# Designing a minibinder for a Neobacillus EF-hand domain-containing protein

The target is an EF-hand domain-containing protein from Neobacillus.

Target sequence: MIENNVLGFHKVCVYSLKMKPKEFVFIFAKNEQEANQFYKKTFQQMPMNCHEYYLDFKFTRGDGVISFREMRKEFESFPAIAGYFRR

Starting binder: NIDLSSLRIAFIIFQYEDKNGNKKPIIYKEIYDKNDPKSIIKVRDTAHKLYEEIEKKLKKEGAELLGMMVVFSGKSVEDAFQ

Computed backbone of the complex, before any changes:
Amino acid sequence: MIENNVLGFHKVCVYSLKMKPKEFVFIFAKNEQEANQFYKKTFQQMPMNCHEYYLDFKFTRGDGVISFREMRKEFESFPAIAGYFRR
Amino acid sequence: NIDLSSLRIAFIIFQYEDKNGNKKPIIYKEIYDKNDPKSIIKVRDTAHKLYEEIEKKLKKEGAELLGMMVVFSGKSVEDAFQ
């Protein structure tokens, strides 16, 4: 029997978690359940919703353009807070 | 001794539209500790305070604050200042 651990390492995604109508947190996590649990641990309340976000979303950071996919490479452990957005 | 290995840079980025319709950023940097959730919350709280102050300043100049994003870089402080 071939063990799944050799073939099935988990891909870290980015999740958008709604804090308030105009405020969102982005979390790197392996799945939605981990993202929700990490949010609750960090902010001590549940988010209004949670959904997978586009990893290739690009934004200006400092003097350059970066995506969440590129930014993910900067982290040595997950889950992790990636960002926060307010409109 | 302060352990610098856990310190990271958070970028606080405001996008605004000036009086001529051009979109421009305002960028601040804060240090956070990847191992301390309170430091992440502190950055968010700082960003909220800046949001209110910047919005008022921009309105006085005929500009409009469009939004704010905080990005928590995973790069060490040493790498971020190179």

All structures and binding outcomes here are computed predictions, not laboratory measurements.

## The binder's helix and third strand

The first mutant makes three helix edits, Ile40→Leu, Ile41→Phe and His48→Tyr. The isoleucines touch target Ile81 and Phe43, respectively, and His48 hydrogen-bonds to target Glu23, Tyr84 and Arg86. Swapping these in is predicted to leave an equally good binder, so the starting design stays. Phe41 adds target Thr42, but Leu40 loses steady contact and Tyr48 hydrogen-bonds only to Glu23. Gains and losses may cancel.

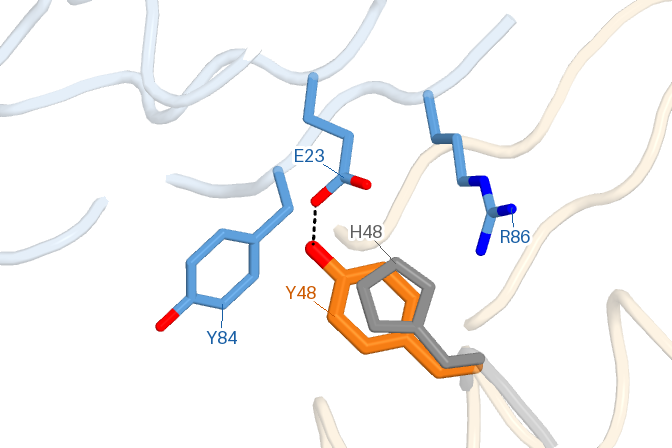
His48→Tyr is shown with target Glu23, Tyr84 and Arg86, the old side chain gray, the new orange and the target blue. These views use one predicted model apiece and draw its polar contacts as dashes; the text follows the consensus of the predictions, so the two can differ.

Next come Phe11→Tyr, Val70→Ala and Phe72→Trp. Phe11 rests on target Arg61 and Gly62. On the third strand, Val70 and Phe72 form backbone hydrogen bonds with target Tyr84 and Ala82. For this mutant, predicted association is on par with the start, which is retained. Those bonds survive and Tyr11 keeps the same partners, perhaps explaining the tolerance.

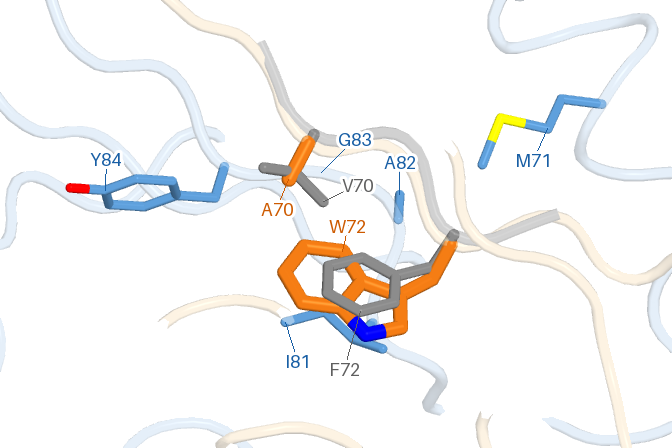
Phe72→Trp and Val70→Ala are shown with target Ile81 through Tyr84.

Tyr51→Phe, in the helix against target Arg86, accompanies Val70→Phe, against target Tyr84. When these are introduced, predicted binding is greatly weakened, and both are dropped. Each keeps its partner, but binder Ile41, Arg44 and His48 lose contacts. A ring at 70 may crowd the helix, though the missing hydroxyl at 51 could also matter.

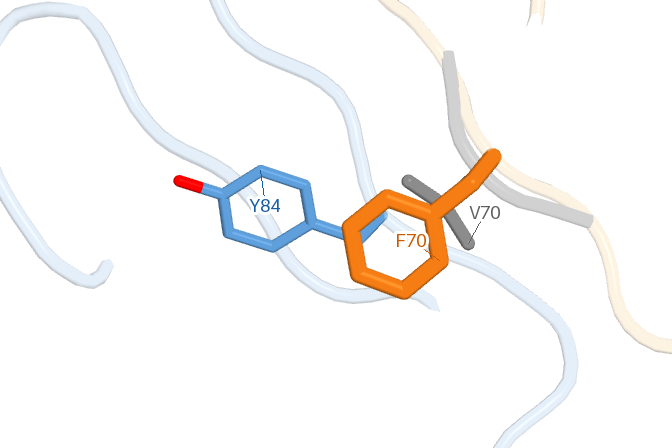
Val70→Phe is shown with target Tyr84.

Ile13→Met changes a first-strand residue grazing target Thr60 and Arg61, and Ile40→Tyr changes one touching target Ile81. With the start as baseline, the pair lowers predicted affinity and is rejected. Met13 contacts Arg61 and Tyr40 retains Ile81, while binder His48 loses its bond to target Glu23. These contacts offer no clear explanation.

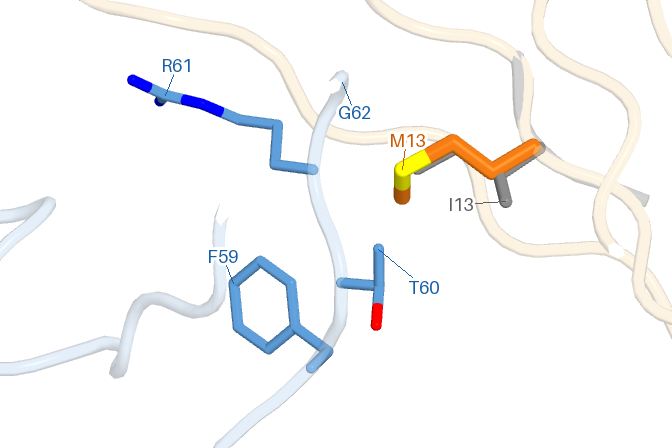
Ile13→Met is shown with target Phe59 through Gly62.

## Around target Thr60 and Tyr84

Pro25→Gln alters a second-strand residue without steady target contact. Arg44→Lys alters a helix residue lying against target Met19, Phe43 and Tyr84. With these edits, the binder is predicted to grip better, and it becomes the best design so far. Gln25 reaches target Thr60, while Lys44 keeps Met19 and Tyr84. The added reach or the slimmer cation could be responsible.

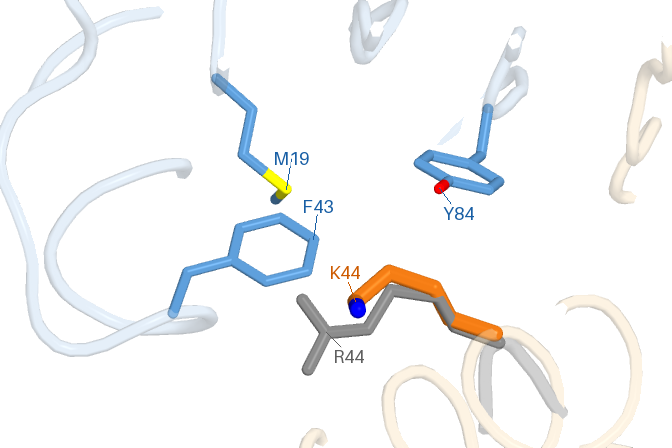
Arg44→Lys is shown with target Met19, Phe43 and Tyr84.

Gln25→Tyr, at the Thr60 contact, is paired with Lys75→Tyr, in a binder loop touching target Glu74 near the like-charged target Arg61. Swapping them in is expected to give a weaker binder, so neither stays. The tyrosines hydrogen-bond to target Thr60 and Asp63, but binder Ser73 loses its bond to Glu74. Disturbing the loop may outweigh the new bonds.

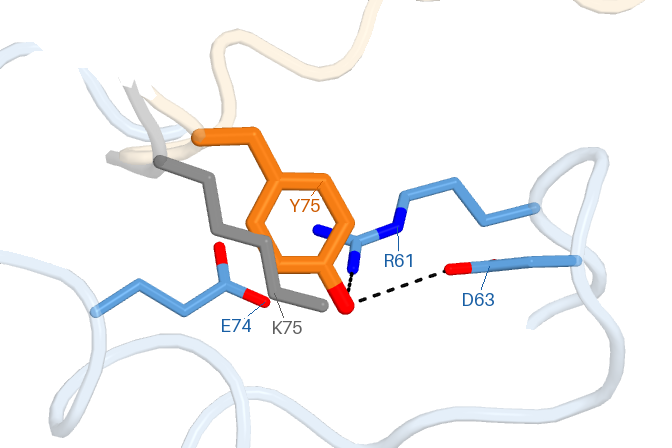
Lys75→Tyr is shown with target Arg61, Asp63 and Glu74.

Gln25→Arg revisits the Thr60 contact, and Phe72→Leu replaces a ring covering target Ile81, Ala82 and Gly83. For this mutant, computed association matches the best design so far, which stands. Arg25 hydrogen-bonds to Thr60, and Leu72 keeps its packing on Ile81 and backbone bond to Ala82. An aromatic ring appears dispensable at 72.

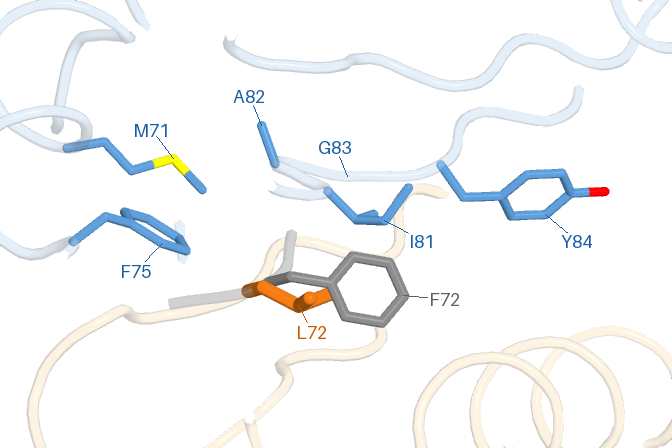
Phe72→Leu is shown with target Met71, Phe75 and Ile81 through Tyr84.

The next mutant combines Pro37→His, Lys44→Phe and Gly74→Tyr. Pro37 touches target Thr42, Lys44 touches target Met19 and Tyr84, and Gly74 bonds through its backbone to target Glu74. When these are introduced, predicted binding weakens, and they are discarded. His37 moves to target Phe38, Phe44 trades Met19 for target Phe43, and Tyr74 spreads over target Glu74 through Glu76. Binder Ile40 and His48 lose contacts, suggesting that the rings unsettle the helix.

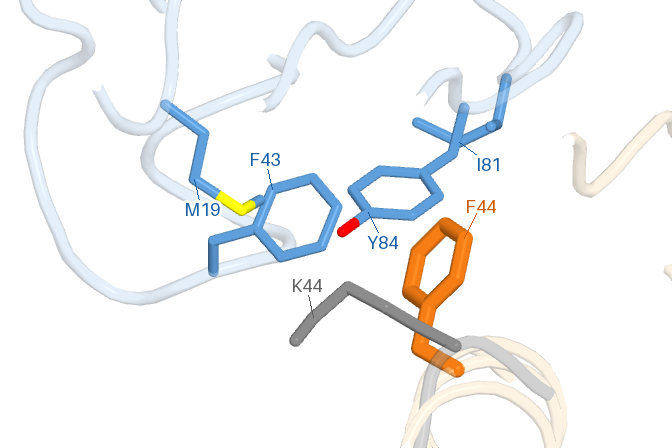
Lys44→Phe is shown with target Met19, Phe43, Ile81 and Tyr84.

## Along target Ile81 to Arg87

Tyr51→Phe, against target Arg86, now accompanies Phe72→Gln, over target Ile81 through Gly83. Relative to the best design so far, they sharply lower predicted affinity and are dropped. Phe51 keeps Arg86, and Gln72 keeps its backbone bond to target Ala82. A polar amide may suit this greasy patch poorly, but Phe51 has now appeared in two large losses and is also suspect.

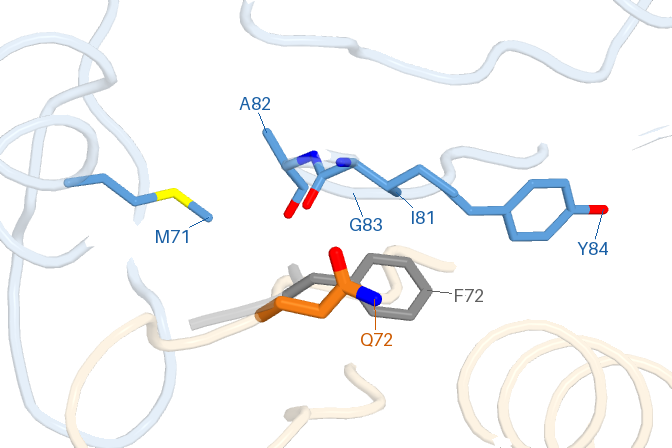
Phe72→Gln is shown with target Met71 and Ile81 through Tyr84.

His48→Asp replaces a hydrogen-bonding partner of target Tyr84 and Arg86. Val71→Thr replaces a strand residue against target Phe59, Arg61 and Met71. With both, the binder is predicted to grip better, and they are carried forward. Asp48 keeps the Tyr84 bond and forms a salt bridge with Arg86, despite the nearby negative charge of target Glu23. Thr71 retains Phe59 and Arg61, and binder Tyr51 gains a bond to the backbone of target Arg87. Charge pairing plausibly helps, though neither edit is tested alone.

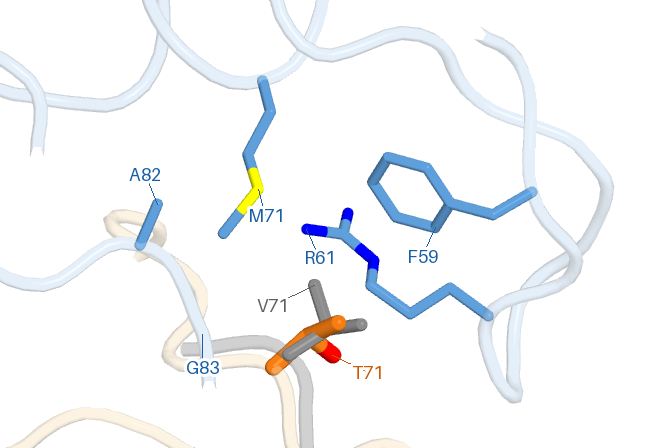
Val71→Thr is shown with target Phe59, Arg61, Met71, Ala82 and Gly83.

Tyr51→Arg changes a residue against target Arg86 and Arg87, and Met69→Phe changes one against target Phe59 and Phe85. Swapping them in is predicted to leave binding about as strong, so neither is adopted. Phe69 additionally reaches target Phe26, Phe68 and Tyr84. Arg51 keeps the Arg87 backbone bond, but its repulsion from Arg86 may offset the extra packing.

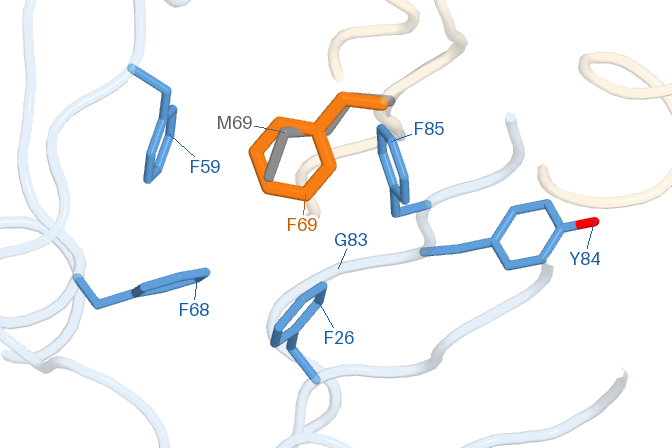
Met69→Phe is shown with target Phe26, Phe59, Phe68, Tyr84 and Phe85.

Tyr51→Asp, at the same site, comes with Glu52→Gln and Lys75→Leu. Glu52 forms a salt bridge with target Arg86, and Lys75 touches target Glu74. For this mutant, association is predicted to be strongly disfavored, and it is rejected. Leu75 keeps Glu74 and Asp51 pairs with Arg86, but Gln52 disengages and binder Asp48 loses target Tyr84. Relocating the acid apparently cannot replace the earlier network.

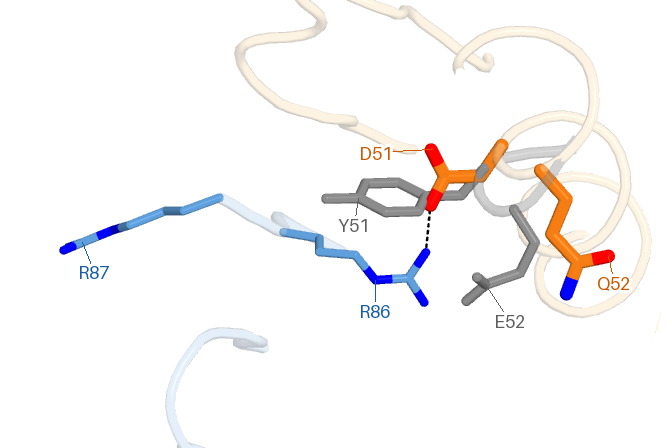
Tyr51→Asp and Glu52→Gln are shown with target Arg86 and Arg87.

## The binder's helix and sheet together

Lys44→Arg restores the original residue against target Met19 and Tyr84, while Thr71→Pro alters the contact with target Phe59 and Arg61. When both are introduced, modelled binding weakens, so neither is kept. Arg44 regains target Phe43, and Pro71 retains its partners. Proline lacks a backbone NH and may strain the strand, or lysine may simply fit 44 better.

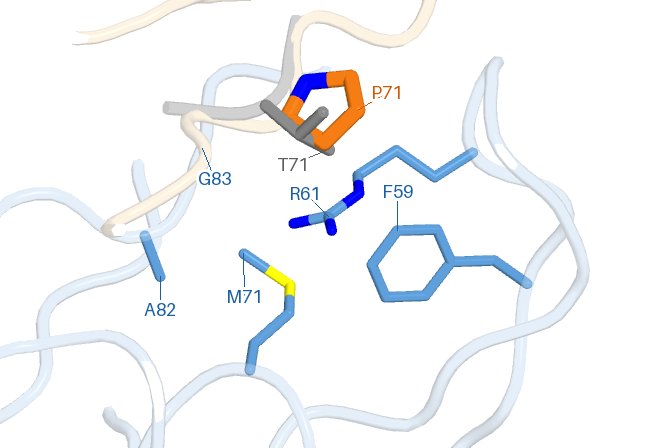
Thr71→Pro is shown with target Phe59, Arg61, Met71, Ala82 and Gly83.

Lys44→Pro, at the same helix site, joins Leu66→Gln and Ser73→Gly. Leu66 grazes target Arg87, and Ser73 hydrogen-bonds to target Glu74. Against the best design so far, this set greatly lowers predicted affinity and is discarded. Gln66 remains peripheral, Pro44 loses steady contact and Gly73 loses the bond. Proline probably distorts the helix, and glycine may loosen the loop.

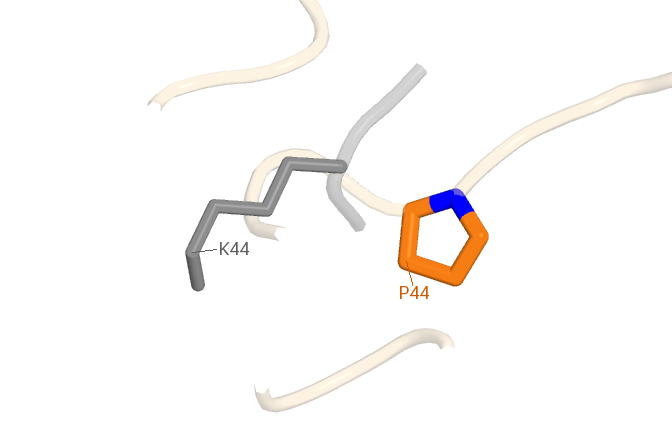
Lys44→Pro is shown with the old binder laid onto the new pose and no target residue close enough to draw.

Ile13→His, Gln15→Tyr and Gly67→Ser all lie in the binder's sheet. Ile13 touches target Arg61, Gln15 grazes target Thr60, and Gly67 skims target Arg86 and Arg87. With these edits, the binder is expected to grip better and becomes the best design so far. His13, Tyr15 and binder Gln25 all hydrogen-bond to Thr60, and His13 also bonds to the backbone of target Gly62. Ser67 meets target Phe85 and Arg87. The polar network, which Met13 could not supply, may explain the gain, although the edits are not separated.

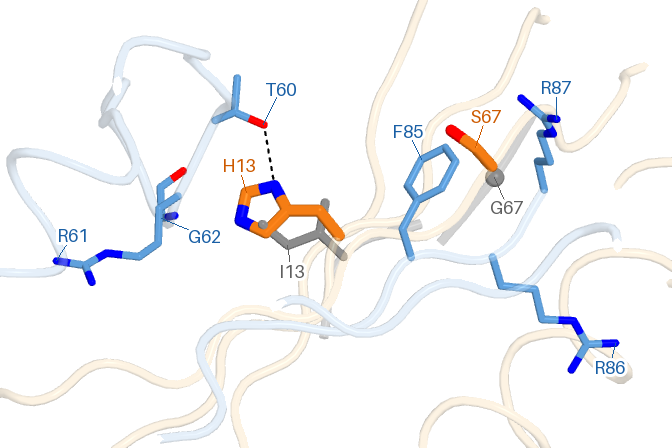
Ile13→His and Gly67→Ser are shown with target Thr60 through Gly62 and Phe85 through Arg87.

Ile40→Val, against target Ile81, is combined with Lys44→Glu and Val70→Trp, whose original residues both touch target Tyr84. Swapping these in is predicted to give a much weaker binder, and they are dropped. Val40 keeps Ile81 and Trp70 adds target Gly83, but Glu44 leaves Tyr84 and binder Asp48 loses its bond to it. Bulk at 70 may again displace the helix, and an acid at 44 may be repelled by target Glu23.

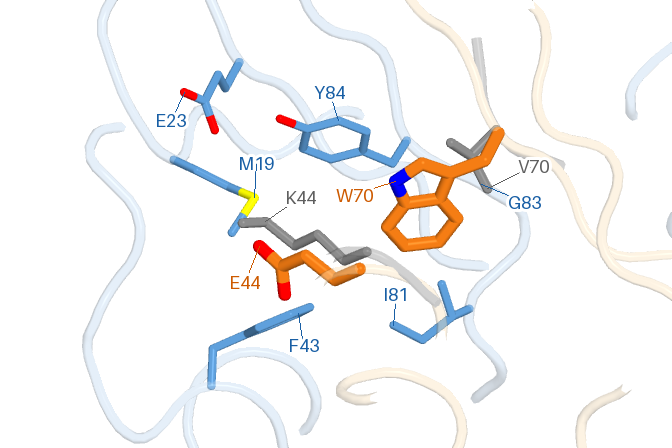
Val70→Trp and Lys44→Glu are shown with target Met19, Glu23, Phe43, Ile81, Gly83 and Tyr84.

## What the target wants

The best design overall carries Ile13→His, Gln15→Tyr, Pro25→Gln, Arg44→Lys, His48→Asp, Gly67→Ser and Val71→Thr. It is predicted to bind far better than the start, with a confidently modelled interface.

Final binder: NIDLSSLRIAFIHFYYEDKNGNKKQIIYKEIYDKNDPKSIIKVKDTADKLYEEIEKKLKKEGAELLSMMVTFSGKSVEDAFQ

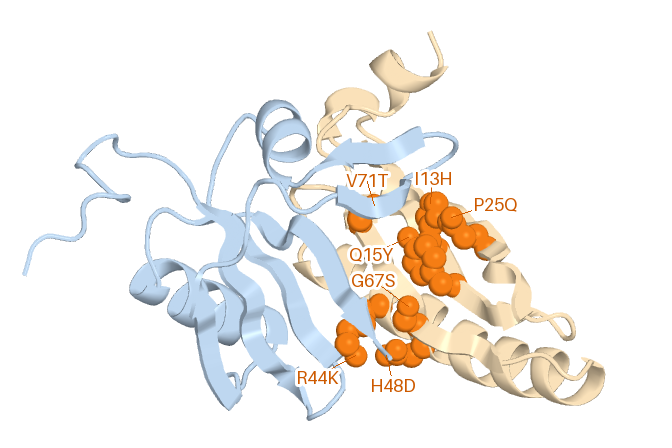
The final complex shows the target in pale blue, the binder in pale orange and the side chains that differ from the start as orange spheres.

Because the edits come in groups, individual preferences remain inferences. The predictions favor a strand whose backbone at binder positions 68, 70 and 72 pairs with target Arg86, Tyr84 and Ala82. Along it, they favor a hydrophobic residue at 69 for the target's phenylalanines, a small one at 70, threonine at 71 and a hydrophobic one at 72.

On the binder's helix, they favor lysine at 44 against target Met19 and Tyr84, with acids at 48 and 52 and tyrosine at 51 around target Arg86. Hydrogen-bonding side chains at binder positions 13, 15 and 25 suit target Thr60, and the original loop from 73 to 75 suits target Glu74.

The predictions argue against large rings at binder position 70, phenylalanine or aspartate at 51, proline at 44 or 71, and an acid or ring at 44. They also discourage adding contacts at the expense of those around target Tyr84 and Arg86.